User: The target is (S)-2-haloacid dehalogenase 4A from Bacillota: MILTFDCYGTLLDTSSINECISNICYENNVNSQLAINAFFSYEDRLMYSDEIIPYEKLIRKNLQFMDMDLDTGDLFLSNYKAILQTYYDLKPFPEVTSVLEDLKKAGHSLYLMSNSSSQIMQYNLQTLNKDFDDVFTADDTGCYKPQLEFFSFVQRKLNLNNNNHLHIAKGFWWDIVPCAKIGWKKIWINRNRINGLKEYQPYKEFNDLRALPTYLKTIQSIEDKNIQDHHQKPE

The starting design is a 76-residue minibinder: MIDLSGFRTRDEIATFLEDEAYRLFTEDPQNFEPKVKYKELAYRLRRGGLSDEEFQAIVREAAEVVERMQRRLAAR

Folding the sequences together gives this model.
């Protein structure tokens, strides 16, 4: 089966980015929750514009906006290299490496769909043991998620349909919502154990990736039985 | 009813919705709806290509959603 994955928050733990921002805030008497909220809100704004910029430059511009909003001079901007380094150094969640290995051994094709950049993803791919068949970023698609053009690009490139494909993501706004709009089968990785939104169902829901290999075997077993029963159907 | 007419541009309304989505989720993490609905409205506003009629329809929808979410927060 073809499996497309969200990366940040799904495969790679992004808590170190929040920790980096929080440490800068504590050392400089800045409210860390306000700074973290501003960081992610400004990221969203820059991703929706008609002009696309590479994600690492988007991060830098975002830090400039944070400094202006929080009245911090150049505090966050001056830490750009340290913050960018945390993206390079993201680590997988505990189960991810073994789950990805099991999926490859089971014969699945694995693809990343990420709002990061090709520059950052080369480091992230090394951390994930390069188990992916390809990676799609805005450098490939010309846009960021949740824009449907990102998903339709990947659908055409890989010849996806609901018989050969599942999308796996922690991102609800970024991934589950657009998947529902384009009609993709999707699995929501609900790491934070929050309530989803019924209007974007159906989606299978897991708290992490541990159940994914068994679930895919179950689907394949049911599908194989249906094909066999159809060919063996008595007259 | 929340009056959004004080905002002068589509970007100003979108910025309000984006900031409010994160604030409301921080205040009530079990209510995920603002992080989806406010972002969806802000996304539609920022993508452009809207007629004045389409813009006003989005503003009315946003006012309804914002008021509903603020009532839910006040009730908990």
């Amino acid at each position: 089966m073809i499996l497309t994955f969200d990366c940040y928050g799904t495969l790679l733990d992004t808590s170190s980015i929040n920790e980096c921002i929080s440490n800068i805030c504590y050392e400089n008497n800045v409210n860390s929750q306000l700074a973290i909220n501003a960081f992610f809100s400004y990221e969203d704004r820059l991703m929706y514009s008609d002009e696309i910029i590479p994600y690492e430059k988007l991060i830098r511009k975002n830090l400039q906006f944070m400094d202006m909003d929080l009245d911090t001079g150049d505090l966050f901007l001056s830490n750009y290299k340290a913050i960018l380094q945390t993206y390079y150094d993201l680590k997988p969640f505990p189960e991810v490496t073994s789950v990805l290995e099991d999926l490859k051994k089971a014969g699945h094709s694995l693809y990343l769909m990420s709002n990061s950049s090709s520059q950052i993803m080369q480091y992230n791919l090394q951390t994930l043991n390069k188990d992916f068949d390809d990676v799609f970023t805005a450098d490939d698609t010309g846009c960021y998620k949740p824009q449907l053009e990102f998903f339709s690009f990947v659908q055409r490139k890989l010849n996806l349909n609901n018989n050969n494909h599942l999308h796996i993501a922690k991102g609800f706004w970024w991934d589950i919502v657009p998947c529902a709009k384009i009609g993709w089968k999707k699995i929501w990785i609900n790491r934070n154990r929050i309530n989803g939104l019924k209007e974007y169902q159906p989606y299978k829901e897991f708290n992490d990736l541990r159940a994914l290999p068994t679930y895919l075997k179950t689907i394949q077993s049911i599908e194989d039985k249906n094909i066999q029963d159809h060919h063996q159907k008595p007259e | 009813m929340i009056d959004l007419s004080g905002f002068r541009t589509r970007d100003e309304i979108a910025t309000f919705l984006e900031d409010e989505a994160y604030r409301l989720f921080t205040e009530d993490p079990q209510n995920f709806e603002p992080k989806v609905k406010y972002k969806e409205l802000a996304y539609r506003l920022r993508r452009g290509g809207l007629s004045d009629e389409e813009f006003q329809a989005i503003v009315r929808e946003a006012a309804e959603v914002v008021e509903r979410m603020q009532r839910r927060l006040a009730a908990r």

How does it sit on the target?

Reply: All structures and binding outcomes here are computed predictions, not measurements. On binder helix 1, E18 and D19 form salt bridges with target R45, while Y22 and T26 hydrogen-bond to target D44 and N37, respectively. Helix 2 sets F32 and V36 against a hydrophobic patch made of target F172, I194, L197 and Y200. Further along, binder K39, E40 and Y43 gather around target W173.

User: Binder F32 and V36 rest on that patch, and T15 grazes target R45. How would binding shift with T15N, F32W and V36I?

Reply: It would likely weaken, so the starting design remains the current lead. The mutant has no reliable pose. Two larger side chains may crowd the patch, but no single mutation can be blamed.

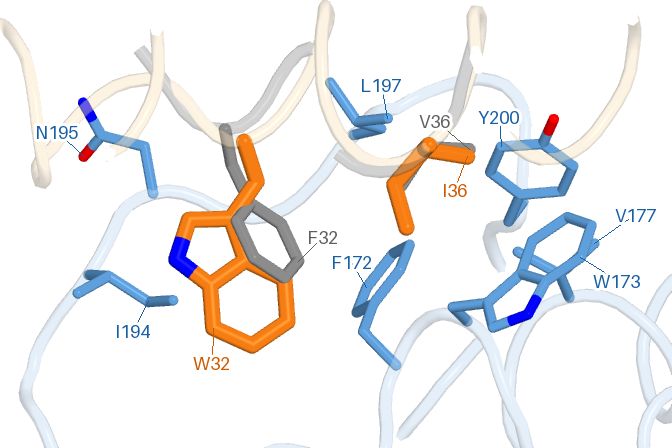
V36I and F32W near target F172, I194 and Y200, with old side chains gray, new ones orange and target residues blue. Only one of the repeated predictions is pictured each time, with dashes for its possible hydrogen bonds; the text goes by what most predictions agree on, which may be fewer bonds.

User: What would you expect from F32L alone? The phenylalanine touches target F172 and I194.

Reply: Much stronger predicted binding, making this the current lead. L32 keeps both contacts and adds target W188 and L197, although binder E40 loses its hydrogen bond and R47 its salt bridge to target D50. The branched side chain seems to fit the patch well enough to outweigh those losses.

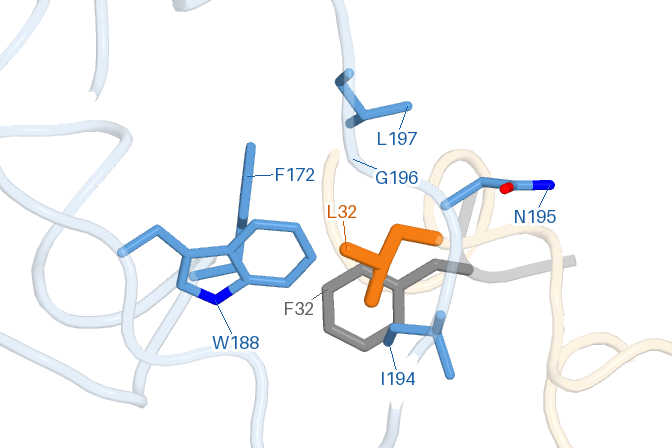
F32L among target F172, W188, I194 and L197.

User: Binder D19 bonds to target S41 and R45, loop residue Q30 to the backbone of target R193 and N195, and E33 on helix 2 brushes target L197. What do D19Y, Q30M and E33F do to affinity?

Reply: They are predicted to reduce it sharply, leaving no dependable pose. Losing the charge at 19 and the hydrogen-bonding amide at 30 could each contribute.

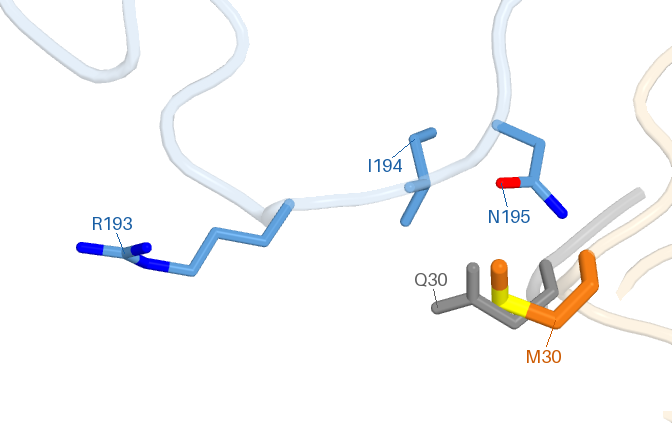
Q30M, overlaid on the earlier design's pose, beside target R193, I194 and N195.

User: Binder Y22 now hydrogen-bonds to target N37, and L32 sits in the hydrophobic patch. Does Y22L with L32W retain, exceed or fall short of the current lead's binding?

Reply: It falls far short in the prediction and cannot be placed with confidence. Leucine lacks tyrosine's hydroxyl, and tryptophan may be too bulky at 32, though neither mutant containing it isolates that effect.

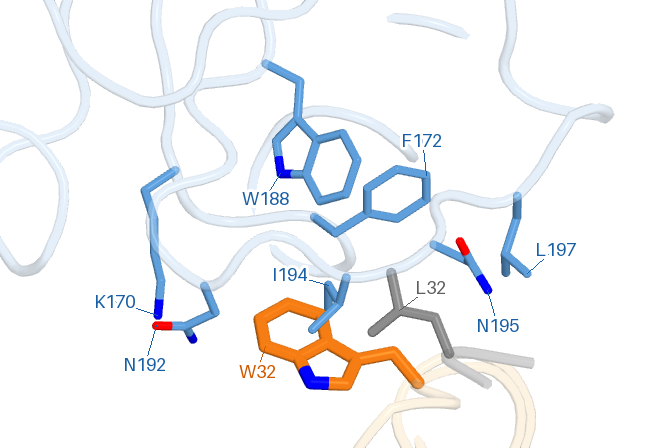
L32W near target F172, W188, I194 and L197.

User: Classify L32Y, K39R and Y43L together as affinity-enhancing, affinity-reducing or neutral. Binder L32 occupies the patch, K39 pairs with target D44, and Y43 lies against target Y48, Q147 and W173.

Reply: Neutral, as modelled, so they are not kept. Y32 still reaches target F172, W188 and I194. R39 preserves the salt bridge and adds target W174, while L43 keeps the tyrosine's partners and adds target P146. Each replacement plausibly does its predecessor's job, although gains and losses could be cancelling.

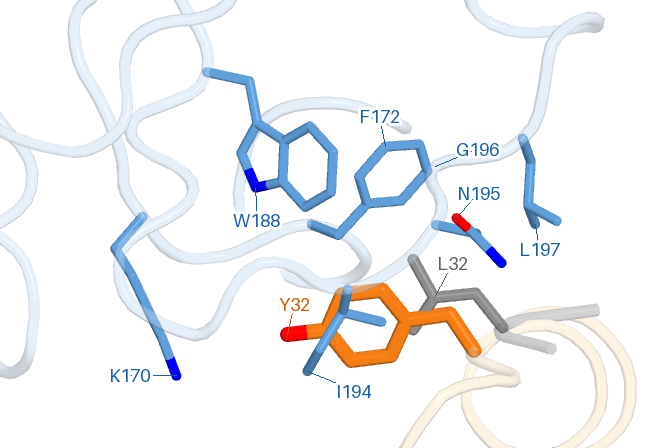
L32Y beside target F172, W188 and I194.

User: Binder E33 only skims target L197, and R46 on helix 2 leans on target Y48, close to the like-charged target R45. Is E33Q with R46K predicted to be an improvement?

Reply: No, a large step backward, with no trustworthy pose. Both mutations are chemically mild, and the contacts do not explain the drop.

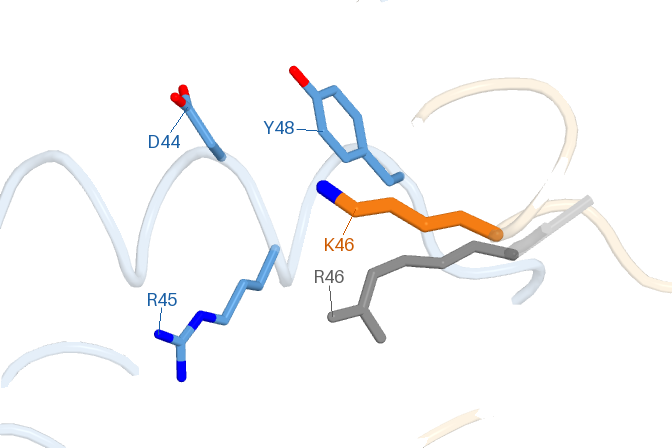
R46K, overlaid on the earlier design's pose, near target D44, R45 and Y48.

User: How would binding shift if that same arginine, next to target R45 and Y48, took on R46Y?

Reply: It would probably not shift, and the current lead stands. Y46 lies against target D44, R45 and Y48, but binder E18 and D19 lose their salt bridges to target R45. That loss may offset the relief from charge repulsion.

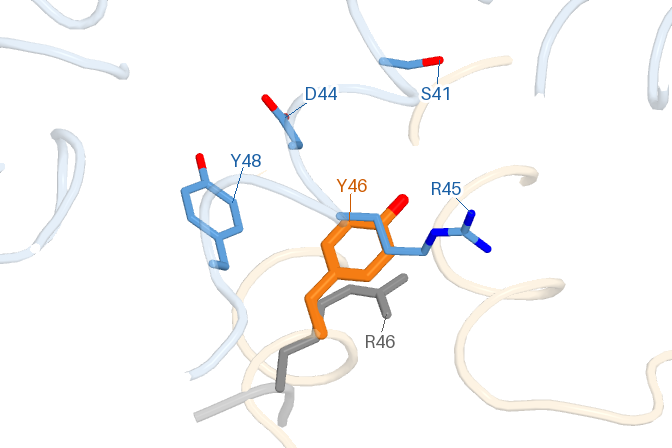
R46Y beside target D44, R45 and Y48.

User: Binder L32 contacts target F172, W188, I194 and L197. What would you expect L32R to do?

Reply: Probably weaken binding greatly. No convincing pose emerges. The likely reason is the cost of stripping water from a charged group to bury it among hydrophobic side chains.

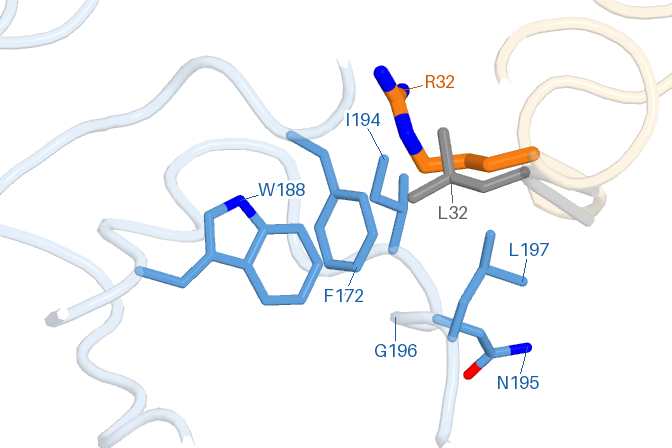
L32R among target F172, W188, I194 and L197.

User: What do E33R, R46Y and A63V do to affinity? Binder E33 grazes target L197, R46 rests on target Y48, and A63 on helix 3 has no consistent target contact.

Reply: They raise predicted affinity, and all three join F32L in the current lead. R33 presses against target L197 and forms a salt bridge with target E199, which binder K37 gives up. Y46 and binder T15 hydrogen-bond to target R45, while V63 stays off the interface. Binder L32 trades target W188 for G196. Since R46Y alone is neutral, R33 is a plausible contributor, but V63 or the combination could also matter.

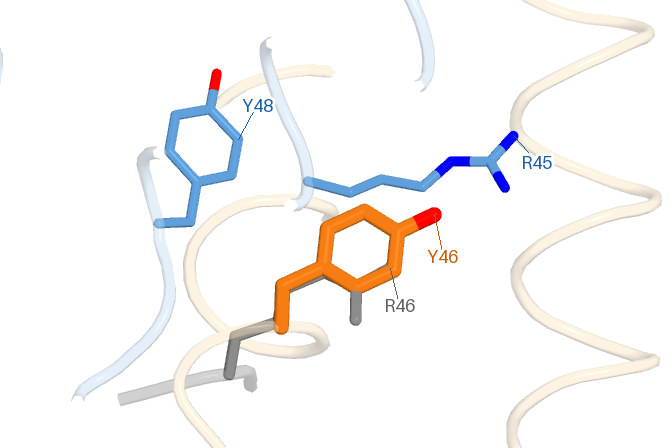
R46Y with target R45 and Y48.

User: Binder E40 on helix 2 lies against target W173. Does E40Y retain, exceed or fall short of the current lead's binding?

Reply: It is predicted to fall short. Y40 touches the same tryptophan, so the contacts offer no explanation. One possibility is that an acid better suits the nearby target K181, its partner in the starting design.

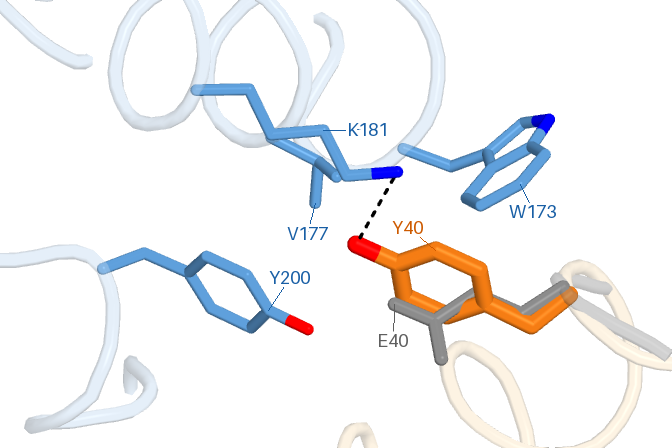
E40Y near target W173, K181 and Y200.

User: Binder D19 now sits near another acid, target D69. How would you classify D19N?

Reply: Neutral for predicted affinity, so it is not carried forward. N19 only brushes target S41 and D69, which suggests that the repulsion it removes costs little.

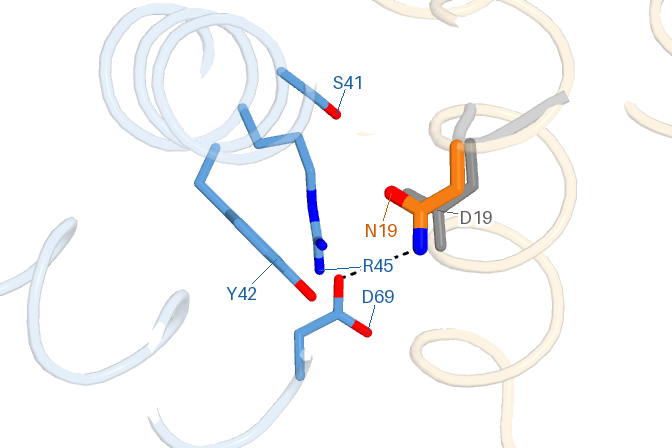
D19N near target S41, R45 and D69.

User: Binder Y43 touches target Y48, Q147 and W173. Is Y43Q predicted to improve on the current lead?

Reply: No, they are roughly equal, and tyrosine stays. Q43 loses target Q147 but holds the other two, and binder A42 picks up target Y48. As the leucine mutant also suggests, an aromatic ring seems optional here.

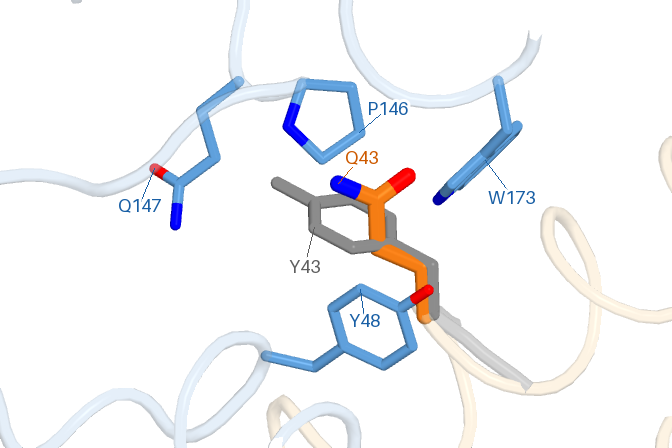
Y43Q beside target Y48, Q147 and W173.

User: Binder V36 nestles against target F172, L197 and Y200. How would binding shift with V36M?

Reply: It would probably hold steady, so valine remains. M36 exchanges target Y200 for W173 and keeps the rest, apparently an even trade of hydrophobic contact.

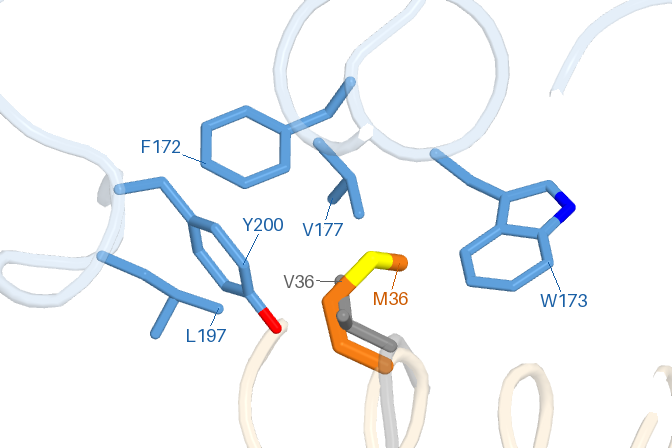
V36M among target F172, W173, L197 and Y200.

User: Binder T15 hydrogen-bonds to target R45, and E18 touches target S41 and R45, near the acidic target D44. What would you expect from T15D with E18N?

Reply: Probably no change in binding, and neither is kept. D15 forms a salt bridge with target R45, and N18 hydrogen-bonds to target S41 and D44. Elsewhere, binder Q30 loses a hydrogen bond to target N195 and L32 loses target G196, which may cancel the gains.

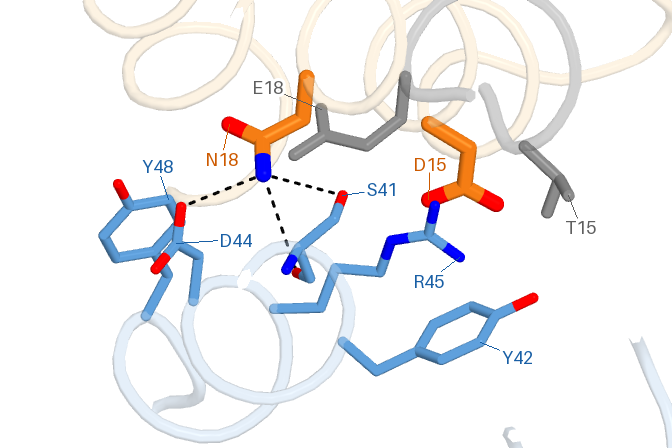
E18N and T15D near target S41, D44 and R45.

User: Binder D19 lies near target D69, while R33 and K39 pair with target E199 and D44, respectively. What do D19H, R33K and K39D do to affinity?

Reply: They greatly reduce computed affinity. H19 hydrogen-bonds to target S41, but both salt bridges disappear, as do the hydrogen bonds from binder Y22 and T26. Putting an acid opposite target D44 is a likely cause, though K39D is not tested alone.

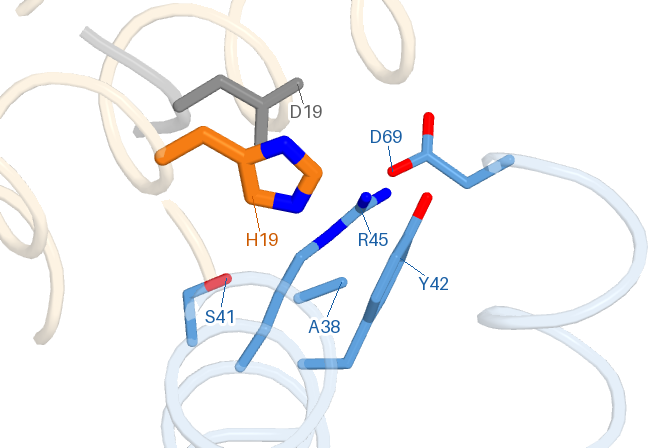
D19H beside target S41, Y42 and D69.

User: Binder E18 rests on target S41 and R45, close to target D44, and A62 on helix 3 makes no lasting target contact. Does E18D with A62M retain, exceed or fall short of the current lead's binding?

Reply: It exceeds it in the prediction and becomes the current lead. D18 forms a salt bridge with target R45, and binder R47 gains a hydrogen bond to the backbone of target S49. The shorter acid may reach its partner while avoiding target D44. M62 has no stable target contact, but an indirect contribution cannot be excluded.

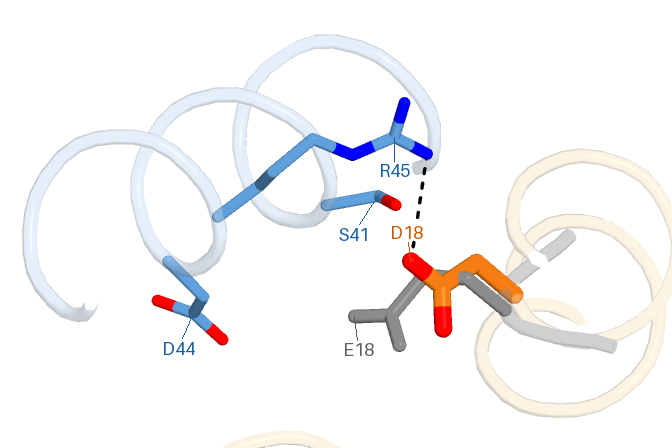
E18D with target S41, D44 and R45.

User: Which design ranks best overall?

Reply: The one carrying E18D, F32L, E33R, R46Y, A62M and A63V: MIDLSGFRTRDEIATFLDDEAYRLFTEDPQNLRPKVKYKELAYRLYRGGLSDEEFQAIVREMVEVVERMQRRLAAR

It is predicted to bind far better than the starting design, with a confidently modelled interface.

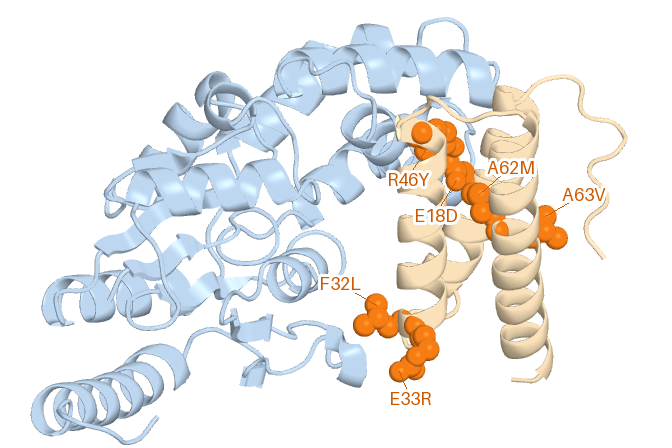
The final complex, with the target pale blue, the binder pale orange and side chains that differ from the start as orange spheres.

User: What does this target want from a binder?

Reply: The predictions most clearly favor leucine at binder position 32, against target F172, I194 and L197. Tyrosine is tolerated there in one combination, and valine or methionine serves alongside at 36.

Around that patch they favor complementary charges: binder R33 facing target E199, lysine or arginine at 39 facing target D44, and D18 facing target R45. Binder Y46 also suits target R45 and Y48. Support for these choices comes from combined mutations, so their individual value is uncertain. The best design also keeps the hydrogen-bonding side chains of binder Y22, T26, Q30 and R47, whereas position 43 accepts glutamine and 19 accepts asparagine.

The predictions argue against arginine at binder position 32 and tyrosine at 40 and, less directly, against tryptophan at 32 and an acid at 39.